Mutating a nanobody against a DUF2384 protein

The target is a DUF2384 domain-containing protein from Hyphomicrobiales.

Target sequence: MSNEARAKRETADDGKEAGNFPAVLPPDFIVGSDRLDRLRQMGFSNDEIYAIVAPRRTLDRRIQTGRMLSAGESDRVLRLERVHEHAERTLGSRDKAGRWLRKENRALGGAIPIRLLESETGAYMVEEVLTRIDFGMFS

Starting nanobody, numbered sequentially along the chain: EVQLVESGGGLVQPGGSLTLSCAASGFTDRIDTMAWYRQAPGKKRELVAYISYGGLDAYMKSVKGRFTISRDNAKNSVYLQMNSLRAEDTAVYYCAAGVPALSRDYWGQGTLVTVSS

Co-folded model of the target and the binder:
């Protein structure tokens, strides 16, 4: 918890902080390679998984040895799951979420949302856009 | 009035099981993420597990394979099935709920779990 916590998390001890929890996952949230299948079922391609989560050689080794993903790999898996579910909810379907994540986005300065998901900062930016679609489209 | 009420805590022997429940009431907006945190004496509160509205769950390493989080969206309730309990699982367990529409996180008062022979 000592690294780049968002300002809300630094004041979350009283239990009434503004709501994005969990905003940042602790580094000890580790998942197994079975979660890669879940990502594929959500619509991520192998190329996307290898670009965002870890290279193919690394993931193949995890599968072959039965070892858990690293902390960083786990964080990226869980982040992909979170952002995809958010997009599905916001946009109304898996197909719309998939297309939206893979097209250049003006609100993101022309960046393609899925390519920002390697980092928590990039994921925050993507989720901010989704949140604006959820609520800002009514204003 | 918005409330989160935990229940199911108690004293249990090592290797035993408990189910924690948390009922959320008074919410008019959808609760997005629900979670269990715990705080052991002399330690910081730590995230144990969370579950999204769509059922995407994750766990801290030390409880994975032993604890299972689940939720009932119709009842706005979240559960923590705790198996193979160990002394280090002794803590006050807190239910938490995130409501993005209100820009607020909500917390229960906690339920004590003591694992001791």
């Amino acid at each position: 918890m000592s690294n780049e916590a968002r300002a809300k998390r630094e004041t979350a001890d009283d239990g009434k902080e503004a709501g994005n929890f969990p905003a940042v996952l602790p580094p000890d949230f580790i998942v197994g390679s079975d979660r890669l299948d879940r990502l594929r079922q959500m619509g991520f391609s192998n190329d996307e998984i290898y670009a965002i989560v870890a290279p193919r050689r690394t993931l193949d080794r995890r599968i072959q040895t039965g070892r858990m993903l690293s902390a960083g790999e786990s964080d990226r898996v869980l982040r992909l799951e979170r952002v995809h579910e958010h997009a599905e909810r916001t946009l109304g379907s898996r197909d719309k979420a998939g297309r939206w994540l893979r097209k250049e986005n003006r609100a993101l300065g022309g960046a393609i949302p899925i390519r920002l998901l390697e980092s928590e900062t990039g994921a925050y930016m993507v989720e901010e856009v989704l949140t604006r679609i959820d609520f800002g489209m009514f204003s | 009035e918005v409330q989160l009420v935990e229940s199911g805590g108690g004293l249990v022997q090592p290797g035993g099981s408990l189910t924690l429940s948390c009922a959320a009431s008074g919410f008019t907006d959808r609760i997005d993420t629900m979670a269990w945190y715990r705080q052991a004496p002399g330690k910081k509160r730590e995230l144990v597990a969370y579950i999204s509205y769509g059922g995407l769950d994750a766990y801290m390493k030390s409880v994975k394979g032993r604890f299972t989080i689940s939720r009932d969206n119709a009842k706005n309730s979240v559960y923590l099935q705790m198996n193979s309990l160990r002394a280090e699982d002794t803590a006050v367990y807190y239910c938490a709920a995130g409501v993005p529409a209100l820009s607020r996180d909500y917390w229960g008062q906690g339920t004590l779990v003591t694992v001791s022979s």

Every structure and binding outcome here is predicted from a modeled interface, not measured.

What happens when the nanobody takes G54→W/A97→Y, in CDR2 and CDR3?

Prediction: Computed binding goes down sharply. In the parent sequence, the G54 backbone hydrogen-bonds to target E85, and A97 just grazes target F21. The mutant has no reliable pose. Large rings may not fit, though neither mutation can be blamed individually.

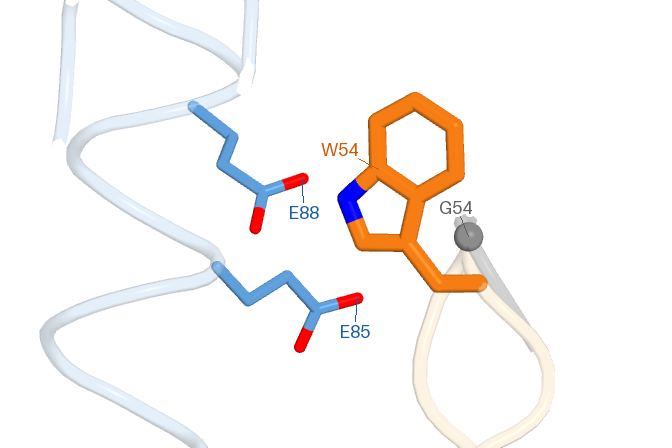
G54→W near target E85 and E88, with the old side chain gray, the new one orange and target residues blue. In every panel, a dashed line is a polar contact in that particular model; only those that persist from model to model count as bonds in the text.

How does D105→Y fare in CDR3?

Prediction: It ranks worse. D105 rests against target A18 and F21, and the tyrosine mutant cannot be placed with confidence. This target loop may prefer a short polar neighbor.

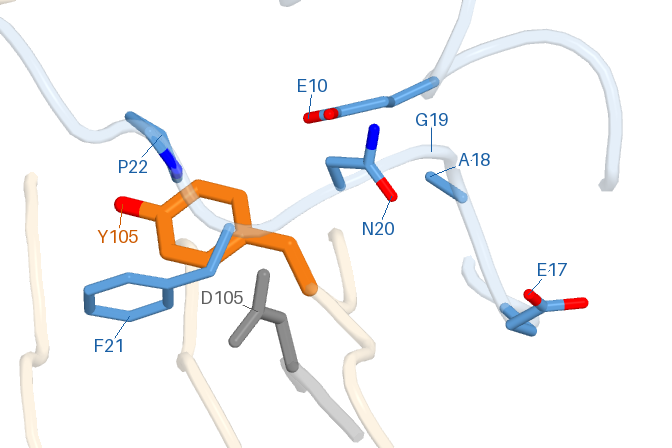
D105→Y beside the target loop from E17 to P22.

What about D57→S/R104→K, in CDR2 and CDR3?

Prediction: The pair underperforms in silico. D57 forms a salt bridge with target R38 and a backbone hydrogen bond to target R35, while R104 only brushes target A18 and G19. Losing the charge pair is a plausible cost, but the mutant's pose is uncertain and neither mutation is isolated.

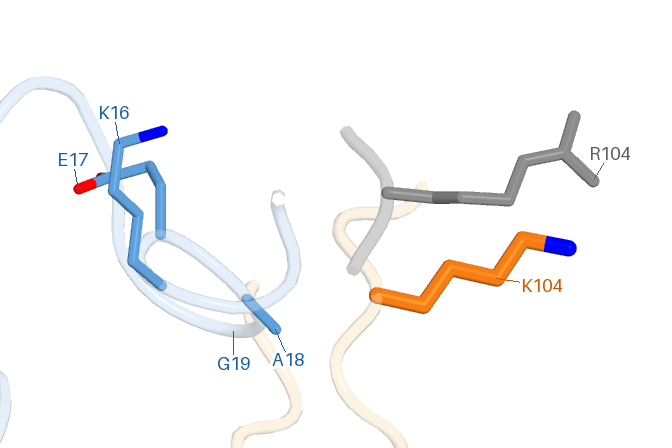
R104→K with target K16, E17, A18 and G19.

Does Y59→I in CDR2 make a difference?

Prediction: Computed binding is about unchanged, and Y59 stays. Both side chains merely skim target D28 and F29, suggesting that the ring contributes little. The pose shifts and binder A35 and Y37 leave target F21, with no evident net cost.

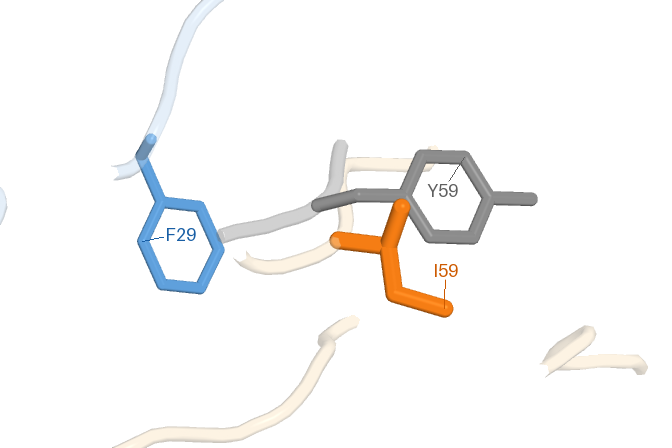
Y59→I next to target F29.

Where does D32→N/L56→T, in CDR1 and CDR2, land?

Prediction: It ranks far worse. D32 pairs with target R89, and L56 lies against target R38, E81 and E85. Asparagine gives up the charge, and threonine offers less nonpolar surface to those long side chains. Either loss might explain why no dependable pose emerges.

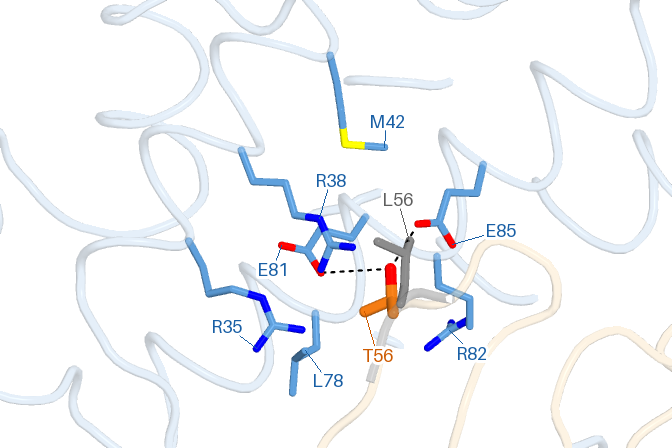
L56→T among target residues including R38, E81 and E85.

What would you expect from G54→S/P100→L, in CDR2 and CDR3?

Prediction: This mutant is predicted to strengthen binding and becomes the parent sequence. S54 keeps the backbone hydrogen bond to target E85 and adds one from its hydroxyl, while the backbone of binder Y53 joins in. P100 hardly reached target G19, whereas L100 packs against target H86. Both the donor for the carboxylate and the longer nonpolar side chain may help.

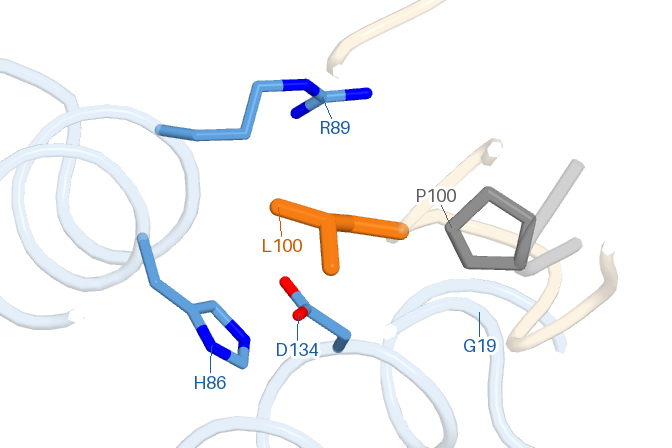
P100→L with target G19, H86, R89 and D134.

Staying in CDR2, what does S52→N do?

Prediction: Computed binding falls steeply. The S52 hydroxyl hydrogen-bonds to target E85. Asparagine can also donate hydrogen bonds, but its longer side chain may not fit this close arrangement. With no trustworthy pose for the mutant, that remains an inference.

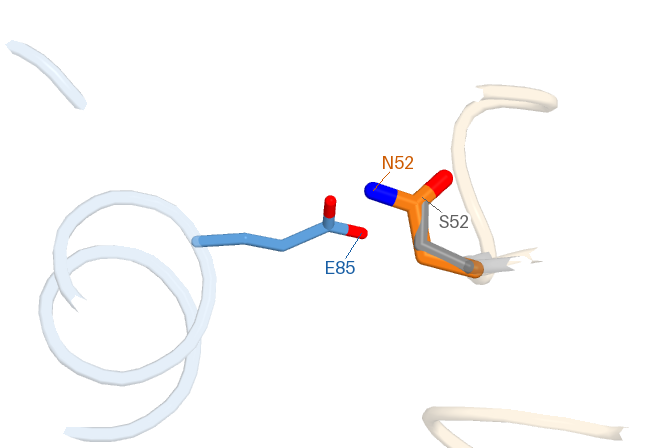
S52→N near target E85, with the mutant laid onto the earlier design's pose.

And one residue along, Y53→F?

Prediction: It underperforms badly in silico. Y53 bonds to target E85 through its backbone, which phenylalanine shares, yet the mutant has no convincing placement. The contacts do not explain this result.

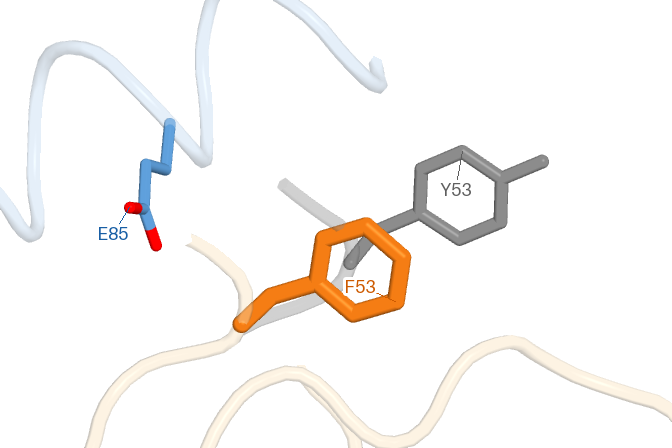
Y53→F beside target E85.

How does R30→S/Y53→F/S103→K, spanning all three CDRs, compare?

Prediction: It ranks better, and all three mutations carry forward. S30 removes a positive charge from beside target R89. In a shifted pose, F53 packs against that arginine and retains the backbone bond to target E85. S103 made only glancing contacts, but K103 forms a salt bridge with target E128 and leans on target T131. Better charge matching may be responsible. Since Y53→F fares badly alone, its effect seems to depend on its surroundings.

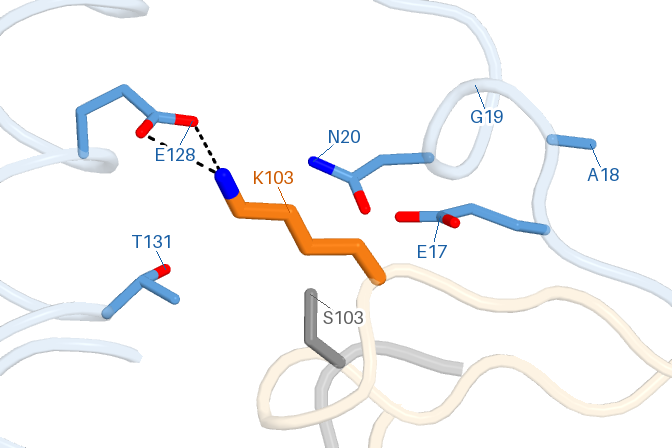
S103→K with target E128, T131 and the loop from E17 to N20.

What follows from L100→P in CDR3?

Prediction: The reversion is predicted to weaken binding greatly. In the parent sequence, L100 contacts target N20 and H86; with proline, the pose becomes uncertain. This isolates the value of leucine, which may reflect its packing, its freer backbone or both.

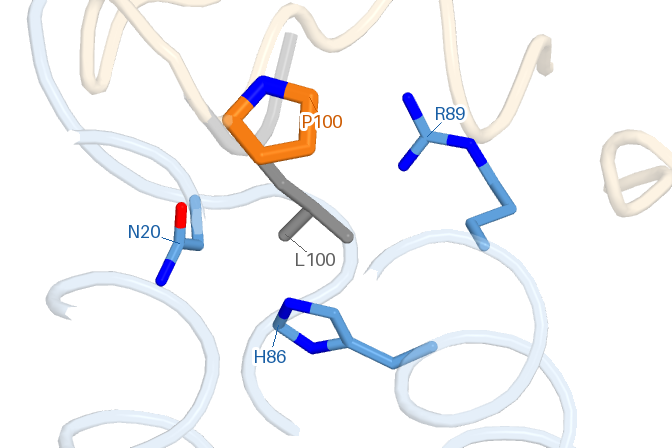
L100→P near target N20, H86 and R89.

Suppose the three CDRs take S30→R/F53→Y/L100→P together. What then?

Prediction: The mutant ranks far worse. R30 again sits near the like charge of target R89, Y53 has no lasting contact, and P100 trades packing on target H86 for a faint touch on target T131. The pose also moves. Proline is costly by itself, so the other mutations' shares are unclear.

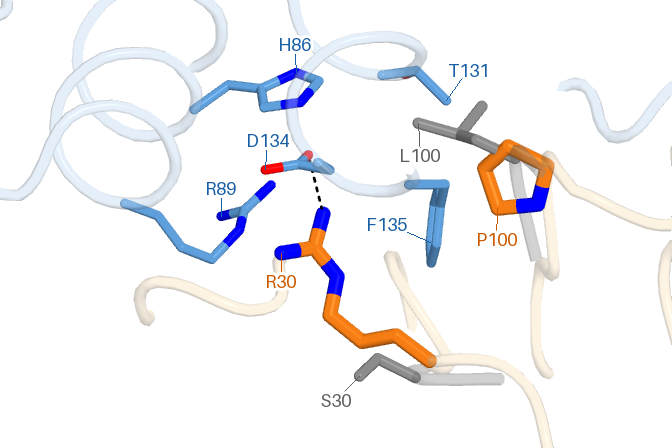
L100→P and S30→R with target residues including H86, R89 and T131, the old binder laid onto the new pose.

What is the effect of G98→I in CDR3?

Prediction: Computed binding goes up, and I98 joins the parent sequence. Glycine made no consistent contact, whereas isoleucine packs against target F21, probably helping to bury that aromatic ring. Elsewhere, binder S30 gains a hydrogen bond to target R89 and binder L47 reaches target P22, although binder A35 loses its contact with the ring.

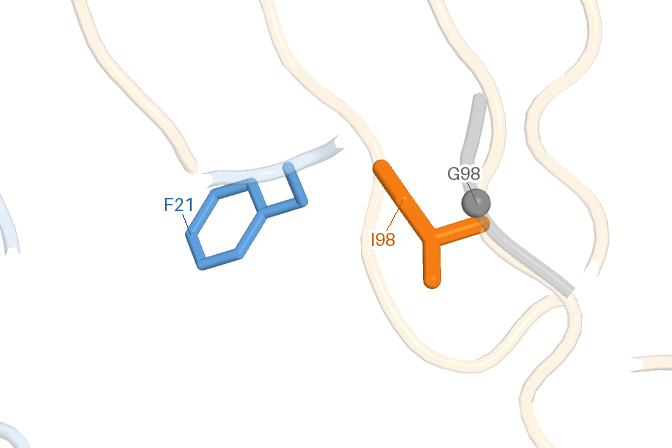
G98→I beside target F21.

How about L100→G in the same loop?

Prediction: It ranks worse. Glycine cannot reproduce leucine's packing on target H86, again suggesting that this side chain matters. As the pose shifts, binder S30 loses its bond to target R89, and binder K103 switches from target E128 to E127.

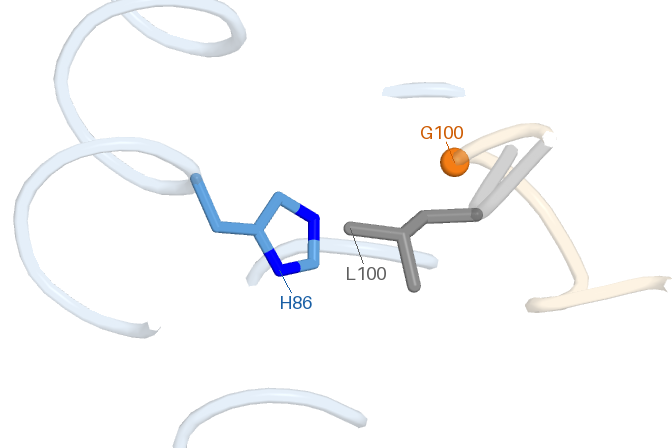
L100→G next to target H86.

What do you make of Y50→F/D57→E/K103→D, in CDR2 and CDR3?

Prediction: Computed binding drops a long way. F50 still packs against target F21, L25 and F29 but loses tyrosine's hydrogen bond and packing with target R82. E57 preserves the backbone bond to target R35. D103 loses lysine's contacts with target E128 and T131, as one might expect of an acid near a glutamate. The missing hydroxyl and reversed charge are both suspects, and the pose shifts too.

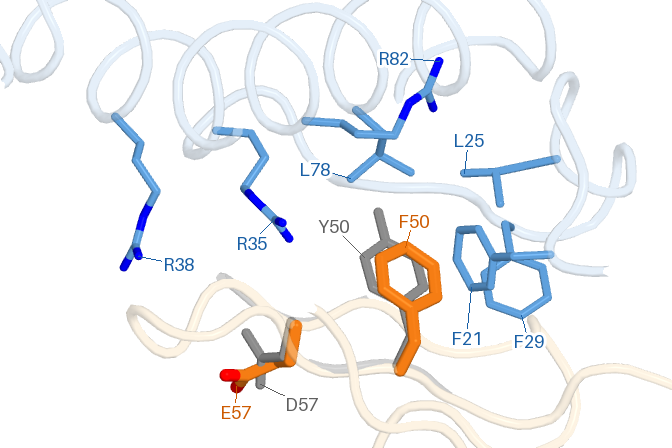
Y50→F and D57→E with target residues including F21, F29, R35 and R82.

Does R104→T in CDR3 change the ranking?

Prediction: It ranks about the same, so R104 remains. Arginine has no stable target partner. Threonine touches target R9, while binder D105 loses a hydrogen bond to the target N20 backbone. These differences may offset each other.

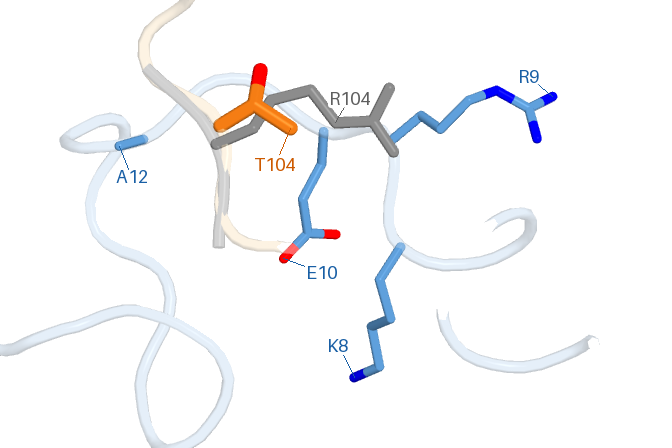
R104→T with target K8, R9, E10 and A12.

Where does F53→Y/I98→G, in CDR2 and CDR3, leave the design?

Prediction: It underperforms by a wide margin in silico. Y53 keeps phenylalanine's contacts with target E85 and R89, but G98 scarcely reaches target F21. In the shifted pose, binder Y50 also loses target F21 and R82. Binder A35 and A96 move against target F21, apparently without making up for isoleucine, though Y53 may share the blame.

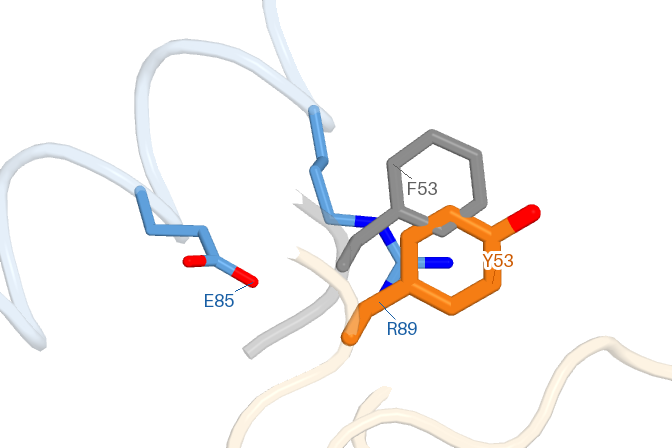
F53→Y with target E85 and R89.

The best design overall carries R30→S/Y53→F/G54→S/G98→I/P100→L/S103→K. It ranks far better than the start and has a confidently predicted interface.

Final sequence: EVQLVESGGGLVQPGGSLTLSCAASGFTDSIDTMAWYRQAPGKKRELVAYISFSGLDAYMKSVKGRFTISRDNAKNSVYLQMNSLRAEDTAVYYCAAIVLALKRDYWGQGTLVTVSS

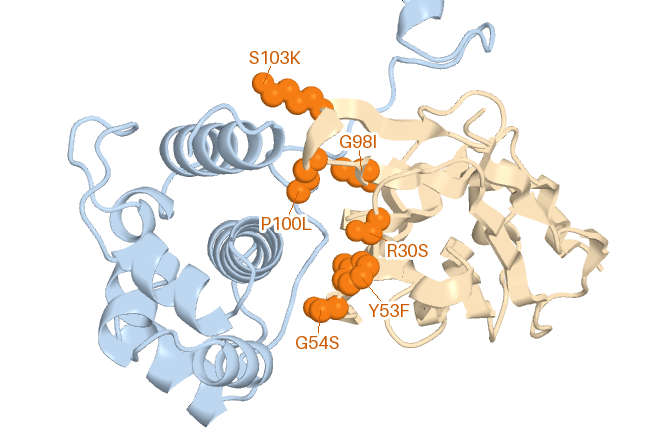
The whole final complex, with the target pale blue, the binder pale orange and side chains that differ from the start as orange spheres.

So what does this target want from a binder? The predictions favor hydrophobic cover for target F21 and F29, supplied by binder L47, Y50, A58, M60 and I98, and a leucine at binder position 100 against target H86. Single mutations support both I98 and L100. Around target E85, they favor small hydrogen-bond donors at binder positions 52 and 54.

Evidence from combined mutations also favors matched charges: acidic D32 and neutral S30 near target R89, and basic K103 near target E128. It suggests keeping L56 against target R38 and E81, and the Y50 hydroxyl for target R82. Binder F53 is favored only alongside other mutations.

In the binder, the predictions argue against proline or glycine at 100, glycine at 98, asparagine at 52 and tyrosine at 105, where aspartate bonds to the target loop's backbone. Less directly, they discourage an acid at 103 and large rings at 54 and 97 together.